# Nanobody mutations at an interface with the ribonuclease P protein component

The target is the ribonuclease P protein component from Bacteria candidate phyla.

Target sequence: MLKKVNRLTSKFEFNITRKYGIKHVGSFVTVYSLKPTNYIGSVKVGVVVSNRVYPKAAKRNYFKRVLRENIRNAIKEIDENKVKNLWIVVQARQEIIGRTYEEISADIIKILQKIFIAN

Starting nanobody, numbered sequentially along the chain: DVQLVESGGGLVNPGGSLRLSCAASGRPISSIGTGWFRQAPGKEREFVVAIYGSGVTIDAVSLEGRFTISRDNAKNTVYLQINSLRPEDTAVYYCASSPKLSLAGLIRERRYDYWGQGTLVTVSS

Predicted structure:
Amino acid sequence: MLKKVNRLTSKFEFNITRKYGIKHVGSFVTVYSLKPTNYIGSVKVGVVVSNRVYPKAAKRNYFKRVLRENIRNAIKEIDENKVKNLWIVVQARQEIIGRTYEEISADIIKILQKIFIAN
Amino acid sequence: DVQLVESGGGLVNPGGSLRLSCAASGRPISSIGTGWFRQAPGKEREFVVAIYGSGVTIDAVSLEGRFTISRDNAKNTVYLQINSLRPEDTAVYYCASSPKLSLAGLIRERRYDYWGQGTLVTVSS
Repeated sequence: MLKKVNRLTSKFEFNITRKYGIKHVGSFVTVYSLKPTNYIGSVKVGVVVSNRVYPKAAKRNYFKRVLRENIRNAIKEIDENKVKNLWIVVQARQEIIGRTYEEISADIIKILQKIFIAN
Repeated sequence: DVQLVESGGGLVNPGGSLRLSCAASGRPISSIGTGWFRQAPGKEREFVVAIYGSGVTIDAVSLEGRFTISRDNAKNTVYLQINSLRPEDTAVYYCASSPKLSLAGLIRERRYDYWGQGTLVTVSS
């Protein structure tokens, strides 16, 4: 589970990250990464699951938890210092429907490898 | 515990292909995570590709998809297929495993408990 300090919480943070961040399209997720001007701190992560992917709120909340857990585990293994000062938004694609935890995790890990190399 | 023996290394021409084997004993490979790492002369050991118990695979992005992992549970053997060989692929290739790997841990050599002795691949220049 992502700690509160590691969560993007405001509409502004989400919007800026998606508008100005580097976009990485995976098989099941799209990931935006941004190094905001003057942000010094631990990585902040937000997740997006739209009603177009899952109309029911309970299902959306379940998938948001799955995405947060995947991101937390991947960041821990990569080294949190290599991703500090970043804002990251992970957005579910419709192709995520019916995918296993492991398939989603592999997709996220591949994208995070690219982000690690760039920083 | 688990013992791993790599084989199949040798001298190959650029552009060629090679298949390495990792014969495991002690535990079924279907119950453990298995990965391939390599160490070129004068460099640190690096992640190449791994397979998780469910069959999900993760490869190093920097290697451009030229490395494919597979397994044969009946022979308790894991394979590494190397295609489009380049001189920079010259390295000792290591098979490694652990029963305690998480999916994210597959890319981290420190998460692997058991290691083979390595097999040398030399790509002629």

All structures and outcomes described here are computed, so each change in binding is a prediction and not a measurement.

## CDR3 beside target E77

Round 1 introduces R111Y into the nanobody's CDR3, and the mutation is predicted to be harmless. R111 lies against target E77 and forms a salt bridge with it, whereas the tyrosine makes no lasting contact. Elsewhere, binder S54 gains a hydrogen bond to target E102, and binder I107 replaces A104 against target E77. These adjustments may offset the lost charge pair. The starting design remains the running best.

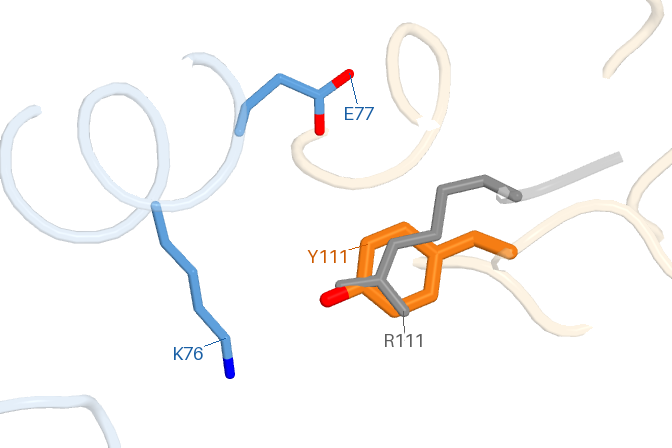
R111Y is shown with target K76 and E77, with the old side chain in gray, the new one in orange and the target's residues in blue. Only one of the repeated predictions is pictured each time, with dashes for its possible hydrogen bonds; only those that persist from model to model count as bonds in the text.

In round 2, A104L is predicted to be very harmful and is discarded. The CDR3 alanine rests against N73 and E77 on a target helix, but with leucine the nanobody can no longer be placed reliably on the target. The likely reason is that the loop sits close to the helix here, with room for a methyl group but not for a bulky, branched side chain.

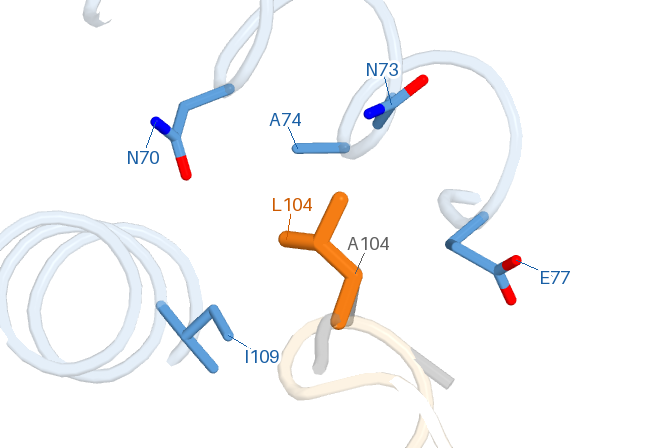
A104L is shown with target N70, N73, A74, E77 and I109.

## CDR2 and CDR3 along the helix from E102 to Q113

The prediction for D59L, in round 3, is harmful, so the aspartate stays. This CDR2 residue hydrogen-bonds to target Q113 through its backbone, and the leucine variant has no dependable binding geometry. Leucine has the same backbone groups, so the contact alone does not explain the loss. The aspartate side chain may help to hold the local conformation that presents them.

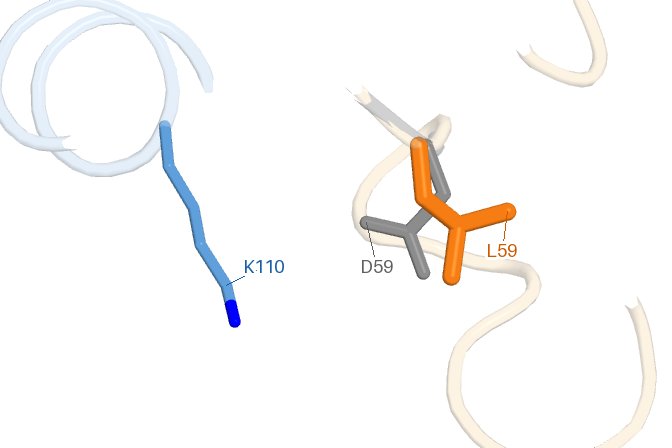
D59L is shown with target K110.

Round 4 makes L103V in CDR3, which is predicted to be helpful. The leucine touches target E102 and I109, while the shorter valine keeps E102 and exchanges I109 for S105 and A106. Binder I107 also takes over from A104 against target E77. A compact hydrophobic group plausibly sits better on a stretch of helix where the target's own side chains are small. The L103V design becomes the running best.

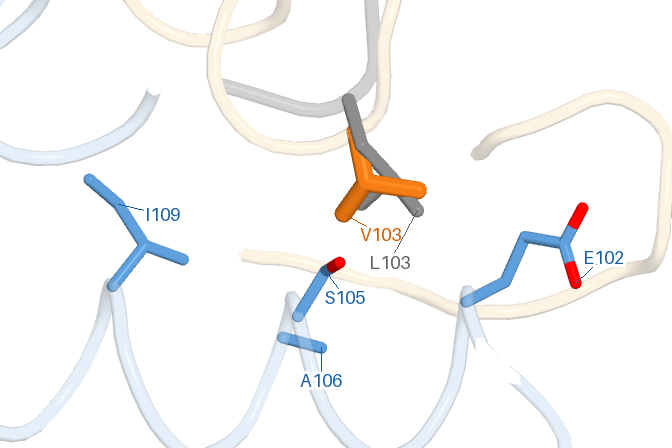
L103V is shown with target E102, S105, A106 and I109.

I58W follows in round 5 and is predicted to be severely harmful. In CDR2, I58 makes hydrophobic contact with target A106 and I109. With tryptophan, no reliable complex emerges, which suggests that the rigid indole ring is too large for the space against the helix. Isoleucine is retained.

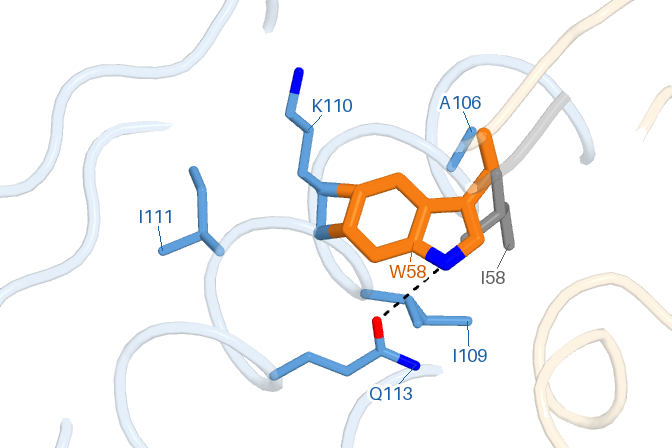
I58W is shown with target A106, I109, K110, I111 and Q113.

## CDR1

Round 6 tests S31T, a mutation predicted to be harmless. Neither the serine nor the threonine touches the target consistently, so an extra methyl group in this part of CDR1 has little to act on. The contact between binder I107 and target E77 disappears without evident cost. The running best is unchanged.

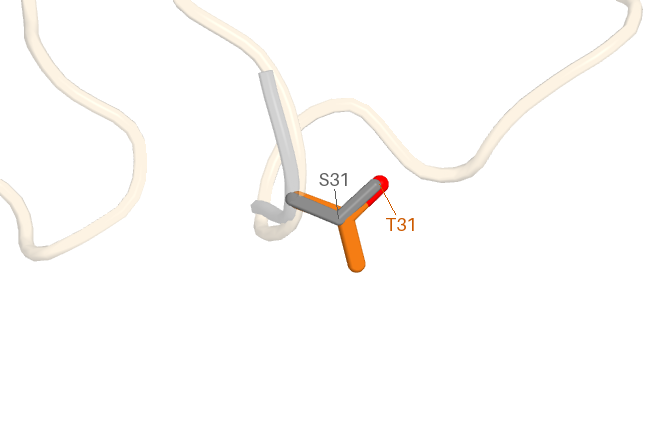
S31T is shown with no target residue near enough to be drawn.

## The CDR2 and CDR3 contact surfaces

R111Q, in round 7, is predicted to be harmful and is not kept. In the running best, R111 lies along target E77 and forms a salt bridge with it, although it also sits near the like charge of target K76. Glutamine avoids that repulsion but offers only a hydrogen bond to E77, apparently a poor exchange. Charge cannot be the whole explanation, because the equally uncharged tyrosine is tolerated in the starting design.

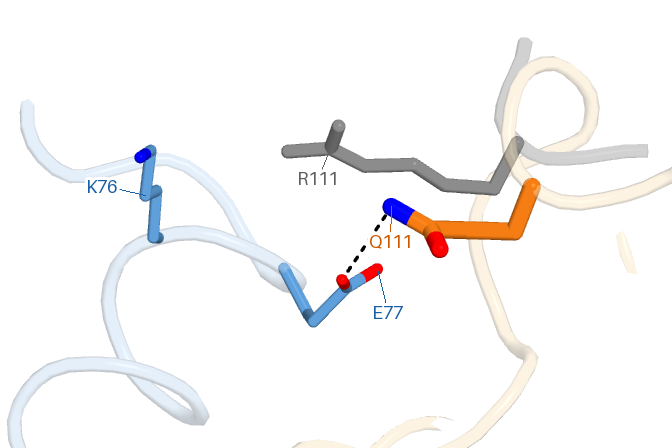
R111Q is shown with target K76 and E77.

Round 8 combines V56S/I58M/A104S, with an effect predicted to be very harmful. Beforehand, binder V56 touches target E102 and E103, I58 touches A106 and I109, and A104 touches N73 and A74. Afterwards, the nanobody's position on the target is uncertain. Two nonpolar side chains become polar and a branched one becomes long and flexible, so any of the three could be responsible. None is carried forward.

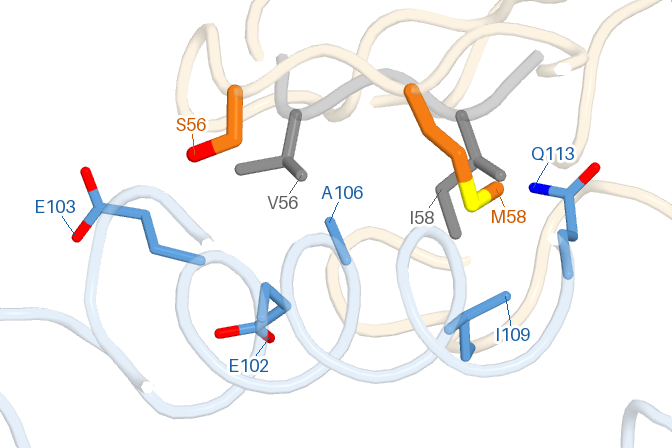
I58M and V56S are shown with target E102, E103, A106, I109 and Q113.

For V103W/G105Q/R111L, all in CDR3, round 9 predicts a strongly harmful effect. In the running best, V103 rests on target E102, S105 and A106, G105 only grazes target E77, and R111 pairs with that same glutamate. The variant yields no trustworthy arrangement of the complex and is set aside. It adds bulk at two small positions and removes a salt bridge, and these effects cannot be separated.

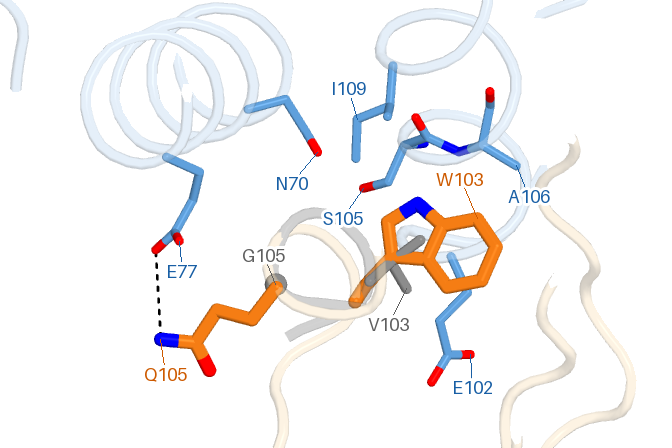
V103W and G105Q are shown with target N70, E77, E102, S105, A106 and I109.

## Around target E102

Round 10 makes Y52S in CDR2, and this is predicted to be helpful. The tyrosine leans against target E102, whereas the serine hydrogen-bonds to it, as binder S54 now does too. Further along the helix, framework residue V61 gains contact with target K110 and a backbone hydrogen bond to Q113, while binder I58 loses contact with target A106. Short hydroxyl side chains probably suit the carboxylate better than an aromatic ring does, and removing the ring may let the nanobody settle differently along the helix. The running best now carries Y52S/L103V.

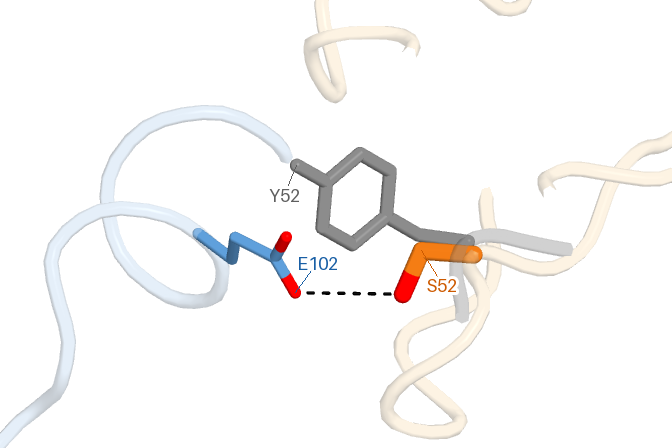
Y52S is shown with target E102.

The reversion V103L, in round 11, is predicted to be very harmful. Leucine keeps the valine's contacts with target E102, S105 and A106 and also reaches I109. In addition, binder I107 touches target I78, and binder R108 hydrogen-bonds to the backbone of that residue. These added contacts do not explain the outcome, and they show that a more extensive interface need not be a more favorable one. Valine is preferred to leucine with either tyrosine or serine at binder position 52, and it stays.

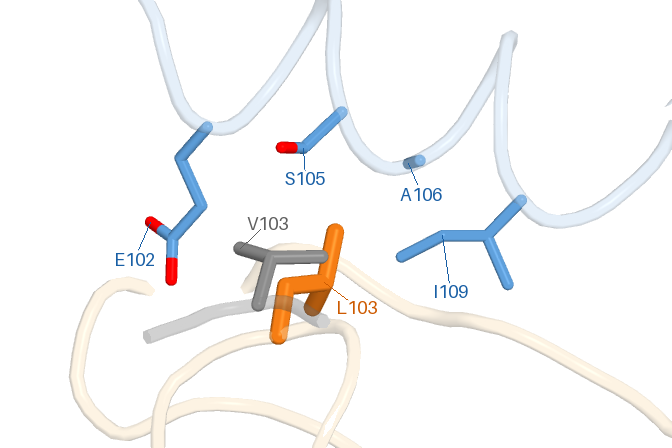
V103L is shown with target E102, S105, A106 and I109.

## Around target I109 and E77

In round 12, I58L/R108K/R111Y is predicted to be harmful. L58 touches target I109 as isoleucine does, and K108 preserves both the arginine's contact with target E77 and its hydrogen bond to the E77 backbone. Y111 lies against E77 and hydrogen-bonds to it, replacing the salt bridge. That is the most visible change, but R111Y alone is predicted to be harmless in the starting design, so the loss cannot be assigned to it. The running best keeps all three of its residues.

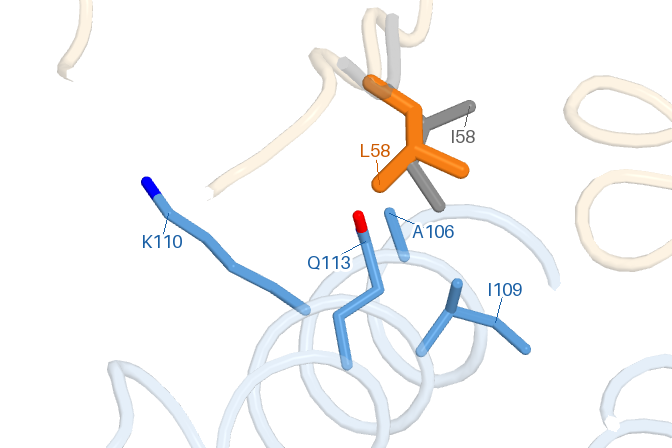
I58L is shown with target A106, I109, K110 and Q113.

Round 13 tries I58Y, which is predicted to be severely harmful and is dropped. Isoleucine rests against target I109, while tyrosine leaves the complex without a well-defined geometry. Together with the tryptophan result, this suggests that the site cannot accommodate a large aromatic ring.

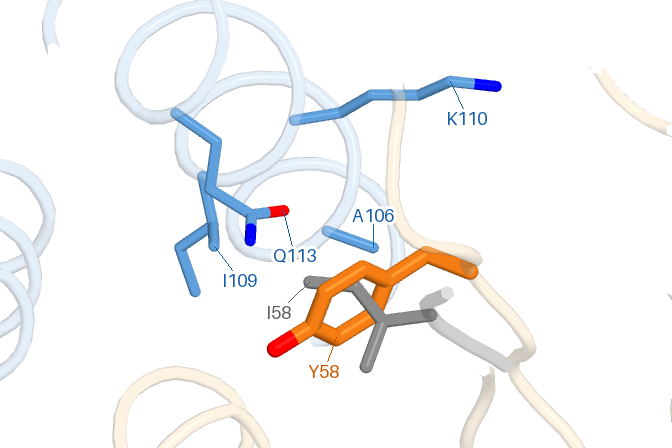
I58Y is shown with target A106, I109, K110 and Q113.

A very harmful effect is predicted for G105N in round 14, and the running best stands. Asparagine presses against target E77, which the CDR3 glycine scarcely reaches, but the hydrogen bond from binder S52 to target E102 is lost. The larger polar side chain may shift the nanobody enough to disturb that separate part of the interface.

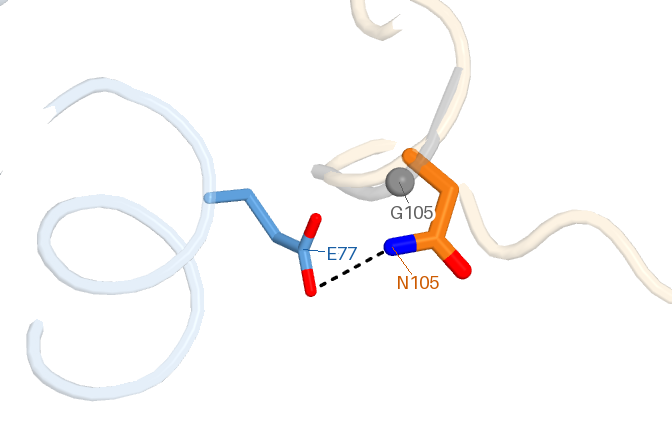
G105N is shown with target E77.

Round 15 brings together I58V/G105A/I107L, and the combination is predicted to be helpful. Position 58 trades contact with target I109 for A106, A105 rests against target E77, and L107 keeps the isoleucine's contact with target I109 while adding Q113. These modest aliphatic changes plausibly refine the fit without crowding it, although no single mutation can be credited. The alanine does show that position 105 need not be glycine. All three mutations join the running best.

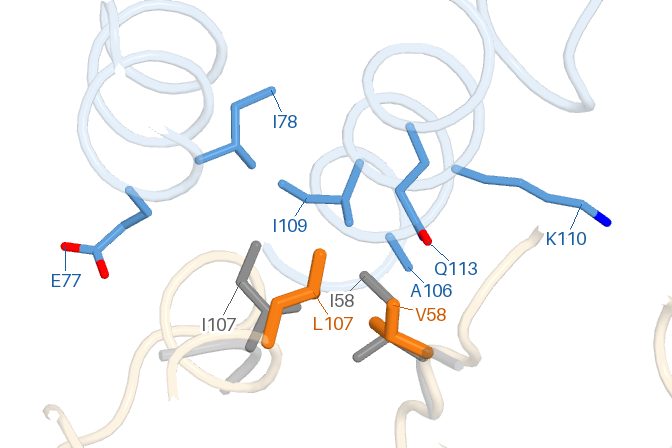
I107L and I58V are shown with target E77, I78, A106, I109, K110 and Q113.

## What the target favors in a binder

The best design overall carries Y52S/I58V/L103V/G105A/I107L. It is predicted to bind far better than the starting nanobody, and its interface is modelled with confidence.

Final nanobody: DVQLVESGGGLVNPGGSLRLSCAASGRPISSIGTGWFRQAPGKEREFVVAISGSGVTVDAVSLEGRFTISRDNAKNTVYLQINSLRPEDTAVYYCASSPKLSVAALLRERRYDYWGQGTLVTVSS

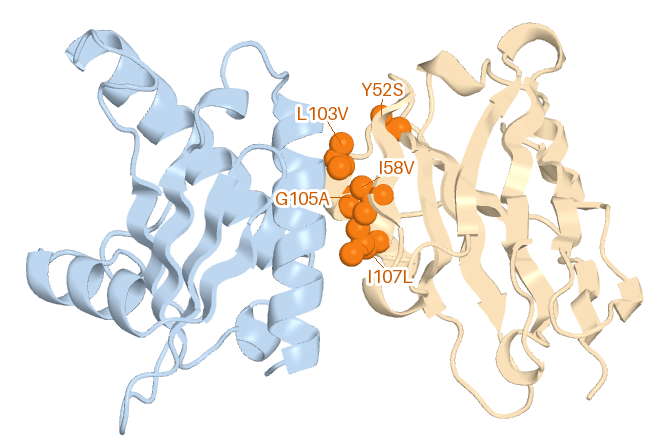
The whole final complex is shown with the target in pale blue, the binder in pale orange and the side chains that differ from the start as orange spheres.

Along the target helix from E102 to I117, the predictions favor short hydroxyl groups at binder positions 52 and 54, which hydrogen-bond to E102, and aliphatic side chains for packing. Binder V56, V58 and V103 cover target E102, E103, S105 and A106, and L107 meets I109 and Q113. Framework V61 touches target K110, Q113, K114 and I117. Both it and binder D59 bond to Q113 through the backbone, and aspartate is preferred to leucine at 59.

Around target E77, the predictions favor alanine at binder positions 104 and 105, alongside R108, which bonds to the glutamate's backbone, and R111, which pairs with its charge. The need for that salt bridge appears to depend on the rest of the design.

The main thing to avoid is excess bulk at close contacts: large aromatic rings at binder position 58, leucine at 103 or 104, and asparagine at 105. In these predictions, a compact side chain that fits the helical surface generally serves better than a larger one, even when the larger one touches more of the target.